The target is a CN hydrolase domain-containing protein from Bacillota, and the sequence used here may represent a single domain of it. Its partner is an 84-residue minibinder.

Target sequence: MFYVHLNSVWGGHKVKAGIQMCREIRFPEQWRHLAVHGAEVIFYLTNVKGEDNFPVWNSHLISRAAENQRFIISSNIAASEQGCSSMAVSPKGNILTELPAGEEAVQKVVIDLTEVSDWYLSQSRMDLM

Starting binder sequence: QSARRLRIFIISHEEDGKTYHWVLVMFEDPDGPPRRIAYVARFPGGDPAEALRRFLRLLPEEERREFRRALERNPEEFREVLRQ

Here is the predicted structure of the unmutated complex.
Amino acid sequence: MFYVHLNSVWGGHKVKAGIQMCREIRFPEQWRHLAVHGAEVIFYLTNVKGEDNFPVWNSHLISRAAENQRFIISSNIAASEQGCSSMAVSPKGNILTELPAGEEAVQKVVIDLTEVSDWYLSQSRMDLM
Amino acid sequence: QSARRLRIFIISHEEDGKTYHWVLVMFEDPDGPPRRIAYVARFPGGDPAEALRRFLRLLPEEERREFRRALERNPEEFREVLRQ
């Protein structure tokens, strides 16, 4: 059984991935940490319910992908009335896939690694002091 | 055709006395463009093996066959990814 540590990057030279869960969407510094340590894709695993949270979660996922220039793949069993239970976002902030809420489904995402970039990371480190 | 390599992660989480399993799968083509295909699904209850079986049942038949071939080719990578 493979034990995965949150906030670490794994996957070696072929694909480097990170995992964030649940409330970690609220802490952008953790996602930046994964990007700085080489994650190319970050999986967000959550069980968020309640339609009032849907626009906030979508905004967070889009921002986390775009601000770090990394792929985000979210897996969420949202309430059936929300319409967007799982989605994938490109490094440019584009929504690649969306799965309807309420049913078990497999989300399939094509990850084009040439879209991943370190440019934003190289620009922001010192200016925030 | 070039052989794809398969990486499978099953992440288990308990919340409010309920267990959930996410099945994360990445295919890579060592001879192709710098591209991966990722699959993600979430399943309540059961154990990791049942989560994988449920994941496979949701795939179209052609992709399911591709997964089975990949699992047969790389059984050691599957066990390594699941252990830690």

The site combines exposed strand backbone with a largely hydrophobic face. The binder's third strand pairs with the target through backbone hydrogen bonds to Q107, V109 and I111. Its first two strands cover target I19, M21, F43 and L45, while its first helix rests against target E104 to V106. All structures are predictions, and every statement about binding is inferred from them without any measurement. Each step mutates the best design so far, called the reference, and is judged against it.

The first step combines E15→W, R35→K and P48→W. Binder E15 only grazes target N47, R35 lies against target D112, and P48 has no lasting contact. The set is predicted to be neutral, and the starting design remains the reference. The tryptophan at 15 spreads over target C22, T46, N47 and I77, the lysine stays beside D112, and position 48 remains unengaged. Covering more surface does not necessarily improve a design.

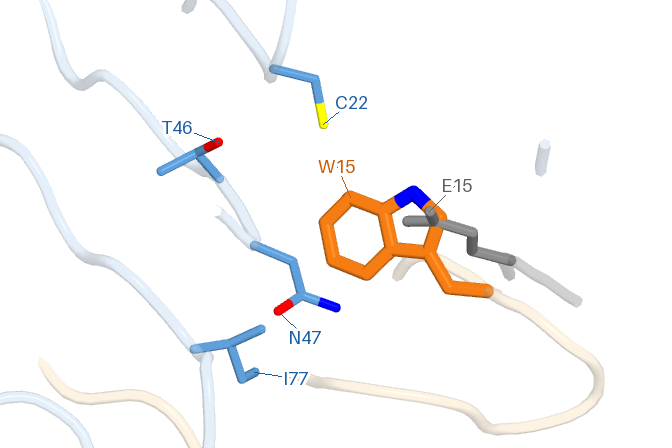
E15→W with target C22, T46, N47 and I77; in the close-ups the old side chain is gray, the new one orange and the target's residues blue. These views use one predicted model apiece and draw its polar contacts as dashes; the text follows the consensus of the predictions, so the two can differ.

Next come F43→D, E80→I and V81→Y. Of these binder residues only F43 has a steady contact, with target E104. Computed binding goes down, and the mutations are dropped. The aspartate puts a negative charge close to E104, and the resulting repulsion is a plausible cause, although it is not tested alone. The isoleucine reaches target V4, the tyrosine finds no partner, and binder A38 loses target I111.

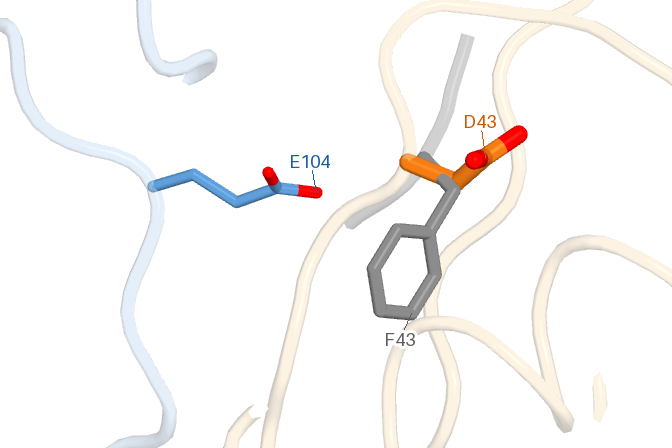
F43→D beside target E104.

L24→A shortens a residue of the binder's second strand that rests on target F43. The modelled interaction is essentially unchanged, so the reference keeps its leucine. Alanine still reaches F43, while nearby binder W22 loses target M21, T46 and its hydrogen bond to the S75 backbone, but settles against S75. The full bulk of leucine appears to be dispensable.

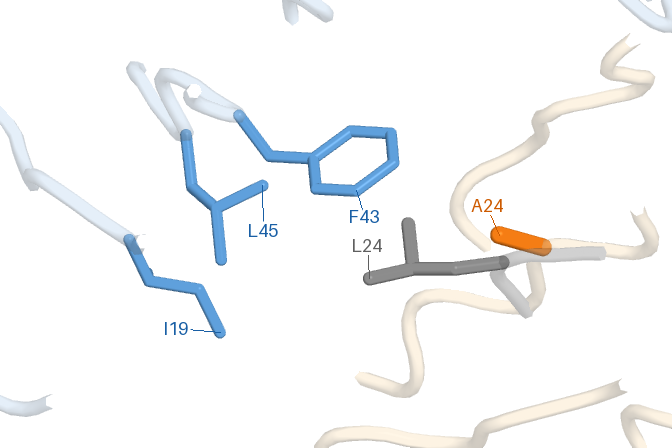
L24→A with target I19, F43 and L45.

The following step introduces A41→R, R42→Q and Q84→E, whose original side chains touch target V106, I77 and F2, respectively. Computed binding holds level, and none is retained. The new arginine keeps V106 and hydrogen-bonds to the backbone of target E103 and A105, while the glutamine keeps I77 and bonds to the backbone of target A78. Contacts with target F2 and I111 are among those lost, so gains and losses may cancel.

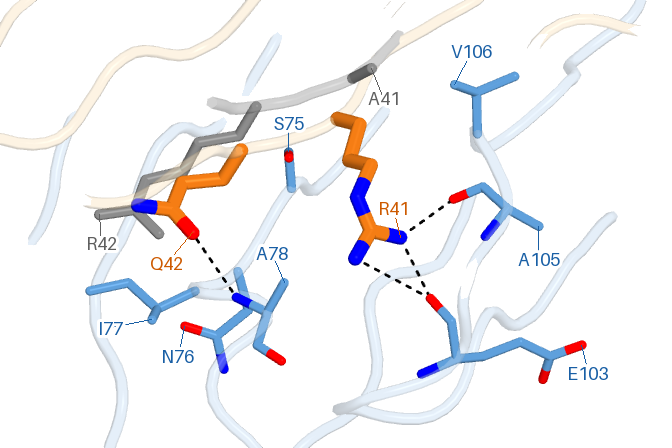
R42→Q and A41→R with target S75, N76, I77, A78, E103, A105 and V106.

L24→Y places a larger side chain where the binder's leucine meets target F43. This is predicted to destabilize the complex and is discarded. The tyrosine makes no steady contact, the binder shifts, I11 leaves target I19, and W22 leaves target M21 and T46. Since alanine is tolerated, the likely difficulty is fitting a bulky ring with a polar hydroxyl into this hydrophobic space.

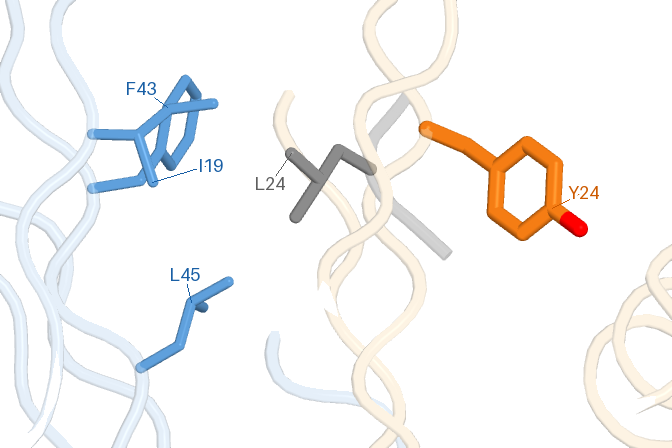
L24→Y with target I19, F43 and L45.

In the binder's first helix, F55→I replaces an aromatic ring that lies against target V106. Computed binding falls sharply, and the phenylalanine stays. The variant cannot be placed on the target with confidence, so its contacts offer no explanation. Hydrophobicity alone seems insufficient: the shorter, β-branched isoleucine may fail to fill the space or to support the helix against the binder's own sheet.

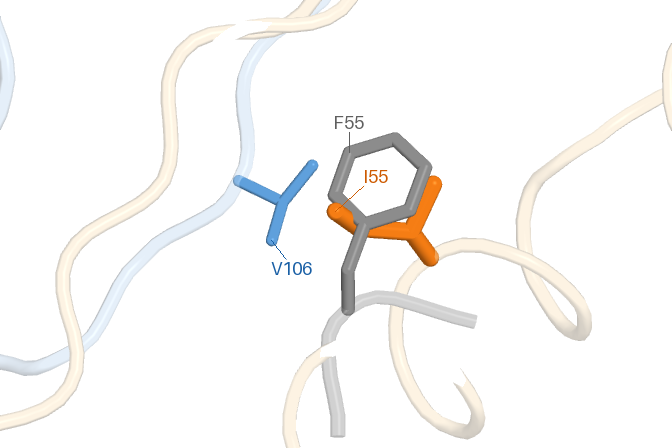
F55→I with target V106.

A38→V alters the pairing strand, where the binder's alanine shares a backbone hydrogen bond with target V109 and touches I111. The mutation is predicted to be beneficial, and this design becomes the reference. Valine preserves both interactions and extends to target F43 and I73, while binder Y20 and W22 gain target N47. It probably fills hydrophobic space that alanine leaves empty, and its branched shape is well suited to a β-strand.

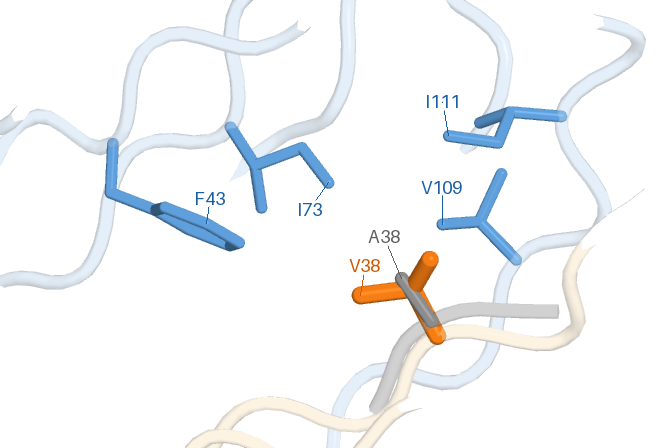
A38→V with target F43, I73, V109 and I111.

R42→Q is now tried alone. In the new reference, binder R42 hydrogen-bonds to target N47 and the T46 backbone and lies along N76 and I77. The predicted effect is neutral, and arginine is kept. Glutamine holds on to the T46 bond and to I77 but gives up N47 and N76, suggesting that neither the positive charge nor the extra reach is essential.

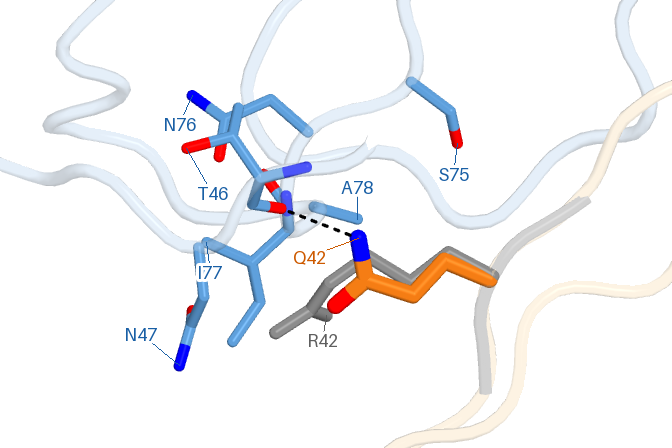
R42→Q with target T46, N47, S75, N76, I77 and A78.

The next step joins W22→Y, L24→Y and R35→M. Binder W22 covers target M21, L45, T46 and N47 and hydrogen-bonds to S75; L24 meets target F43, and R35 meets V110 and D112. The modelled interaction gets much weaker, leaving the reference in place. The tyrosine at 22 touches L45, S75 and I77 without the hydrogen bonds, the one at 24 touches F43, and the methionine lies on I111 and D112. The binder shifts, pulling V38 and V40 off target F43. Both tyrosines are suspects, though their shares cannot be separated.

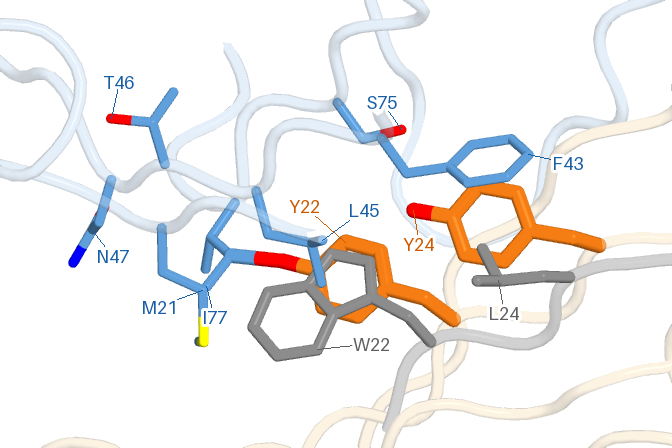
W22→Y and L24→Y with target M21, F43, L45, T46, N47, S75 and I77.

D29→N, P30→A and V81→A affect the periphery. The binder's loop residues D29 and P30 form backbone hydrogen bonds with target W10, and V81 touches target F2 and V4. Computed binding barely moves, and the set is not carried forward. None of the replacements has a steady contact, which implies that these outlying interactions contribute little.

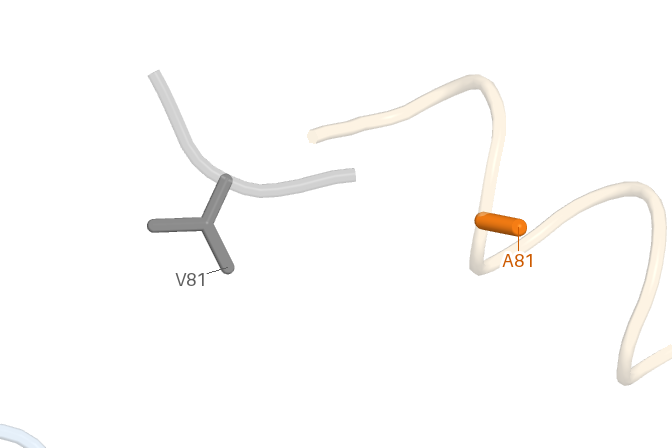
V81→A, with the old binder laid onto the new pose and no target residue near enough to draw.

The same region receives E28→N, D29→Q and D31→F. Binder E28 lies against target S8 and W10, D29 bonds to W10, and D31 just brushes it. These mutations are predicted to be neutral, so the reference stands. All three positions end up without a lasting partner, while binder P34 gains packing against target L113. Even an aromatic side chain apparently finds nothing to hold here.

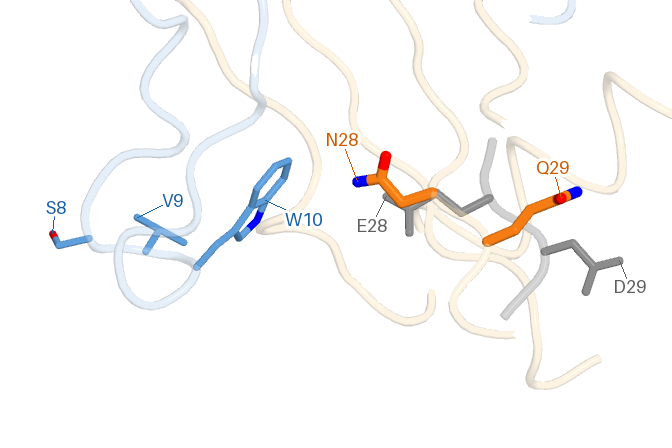
E28→N and D29→Q with target S8, V9 and W10.

Y39→H, A41→I and E63→M all lie near the paired target strand. Binder Y39 rests on target V106 and K108, A41 touches V106, and E63 forms a salt bridge with K108. Together they are predicted to be strongly deleterious and are rejected. No reliable placement emerges, so the cause is uncertain. A smaller, more polar ring, branching beside V106 and removal of the lysine's charge partner could each contribute. Size alone at 41 is an unlikely explanation, since arginine is accommodated there earlier.

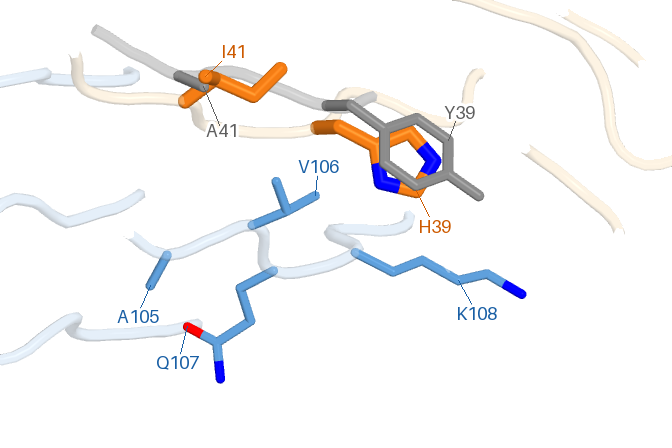
Y39→H and A41→I with target A105, V106, Q107 and K108.

P34→N changes the loop leading into the binder's third strand, where proline shares a backbone hydrogen bond with target L113 and touches T114. Computed binding stays about the same, and proline remains. Asparagine reproduces both contacts, as might be expected where the interaction runs mainly through the backbone.

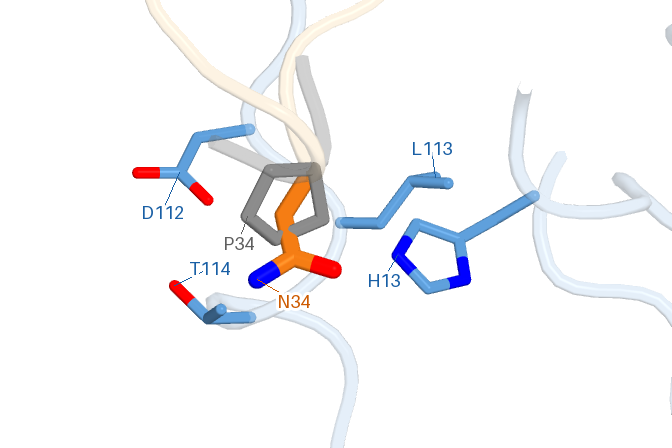
P34→N with target H13, D112, L113 and T114.

Another step combines W22→Y, G32→N and F43→T. Binder W22 spans target M21 and L45 to N47 and bonds to S75, G32 skims target W10, and F43 touches target E104. The modelled interaction gets weaker, and the set is abandoned. Tyrosine retains only packing against L45 and S75, and the other new residues make no steady contact. A new salt bridge from binder D16 to target K49 does not make up the difference. Losing the broad indole ring and its hydrogen bonds is a likely cause, although W22→Y is never tested alone.

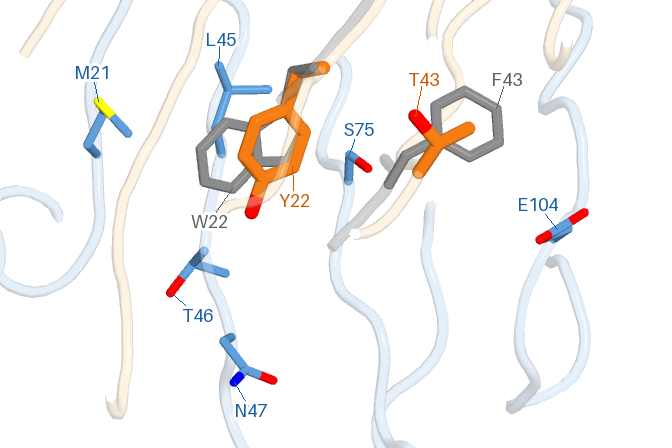
W22→Y and F43→T with target M21, L45, T46, N47, S75 and E104.

H13→Y, D29→M and L59→F replace binder residues that contact target M21, W10 and V106, respectively. The predicted result is neutral, and the reference is unchanged. Tyrosine keeps M21 and adds target C22, but the methionine and phenylalanine have no steady partners. The salt bridge between binder R54 and target E104 also disappears, so it may be expendable, or its loss may be offset.

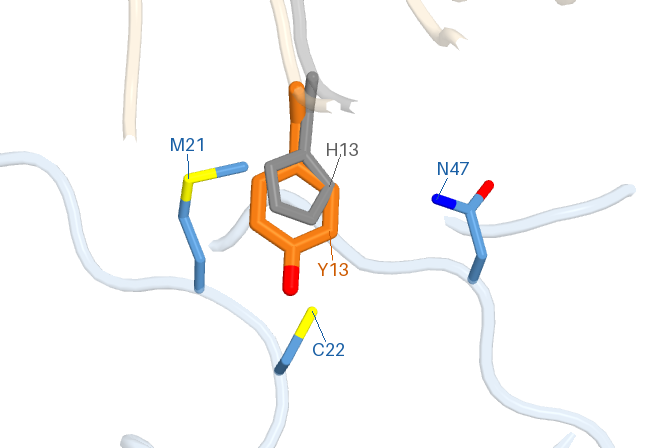
H13→Y with target M21, C22 and N47.

F9→R, H13→L and R36→A follow. Binder F9 touches target L6, H13 touches M21, and R36 lies on V15, I111 and L113 while pairing with the I111 backbone. The combination is predicted to stabilize the complex, and all three enter the new reference. The arginine at 9 lies against target W10, the leucine keeps M21, and binder I11 now reaches M21 too. Alanine preserves V15 and the backbone bond. Leucine may suit the nonpolar methionine, and removing the arginine at 36 may relieve a charge in hydrophobic surroundings, but no single mutation can be credited.

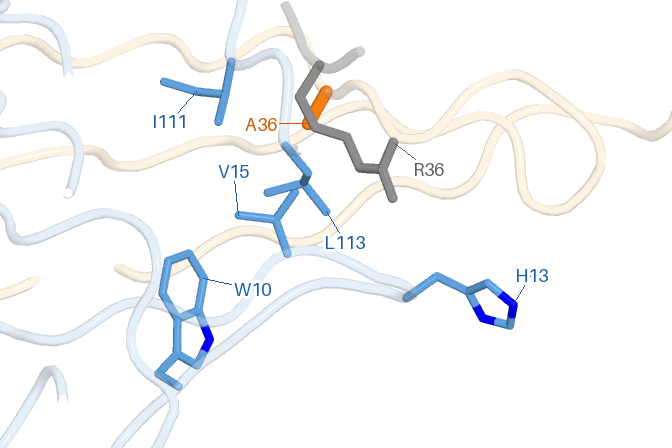
R36→A with target W10, H13, V15, I111 and L113.

S12→A changes a residue of the binder's first strand that has no lasting target contact. Computed binding is unaffected, and serine stays. Alanine is equally unengaged, consistent with a side chain that takes no part in the interface.

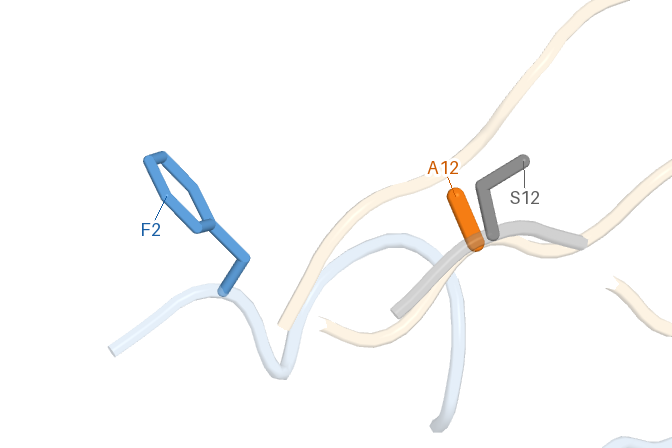
S12→A with target F2.

F43→I is tried where the binder's phenylalanine now only brushes target E104. It is predicted to be neutral and is not adopted. Isoleucine has no steady contact, while binder L59 regains target V106. The ring thus appears unnecessary, although the earlier sets with polar aspartate or threonine leave open a preference for a hydrophobic residue.

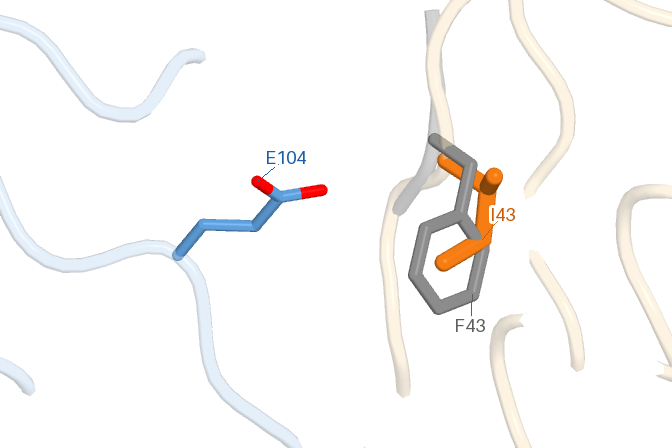
F43→I with target E104.

I11→V trims a binder side chain that lies on target I19, M21 and L45. The modelled interaction is about as strong as before, so isoleucine is retained. Valine keeps M21 and L45 and exchanges I19 for target V4, suggesting that either branched hydrophobic residue can serve.

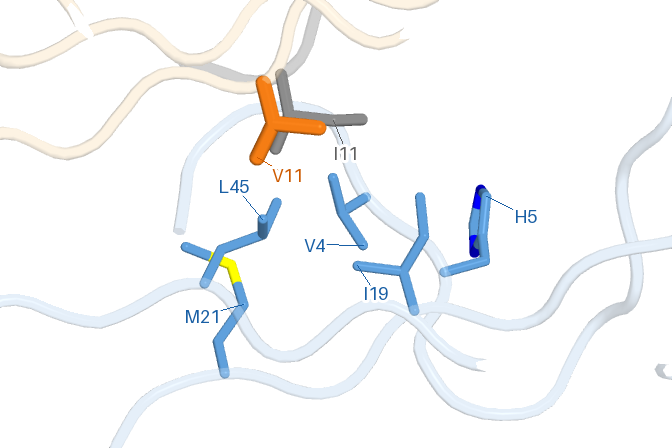
I11→V with target V4, H5, I19, M21 and L45.

The best design overall carries A38→V together with F9→R, H13→L and R36→A. Its computed binding is far stronger than that of the starting design, and its interface is predicted with confidence.

Final binder sequence: QSARRLRIRIISLEEDGKTYHWVLVMFEDPDGPPRAIVYVARFPGGDPAEALRRFLRLLPEEERREFRRALERNPEEFREVLRQ

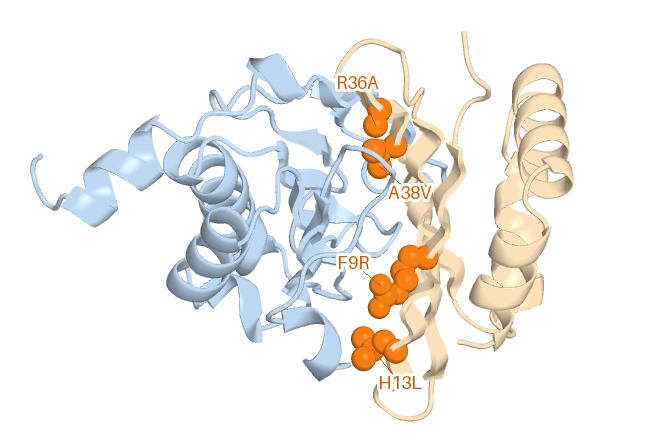
The whole final complex, with the target in pale blue, the binder in pale orange and the side chains that differ from the start as orange spheres.

The predictions favor a binder that pairs with the backbone of target Q107, V109 and I111 and fills the hydrophobic surface alongside it. Valine at binder position 38, reaching target F43, I73 and I111, is the one improvement shown in isolation, and binder V40 covers the same patch. Position 22 appears to want tryptophan, for broad packing and hydrogen bonding to target S75. Position 24 accepts leucine or alanine, and position 11 isoleucine or valine. Arginine at 9, leucine at 13 and alanine at 36 are favored as a group. On the other side of the paired strand, the predictions support keeping binder F55 against target V106 and, less certainly, Y39 and the salt bridge from E63 to target K108.

They argue against tyrosine at binder position 24 and isoleucine at 55. Tyrosine at 22, a negative charge beside target E104, and the joint replacement of binder Y39, A41 and E63 are also best avoided, though that evidence comes from combined mutations. The substitutions tried at binder positions 12, 28 to 31, 34 and 42 make little predicted difference, so the priority is a close fit along the paired strand and its hydrophobic flanks.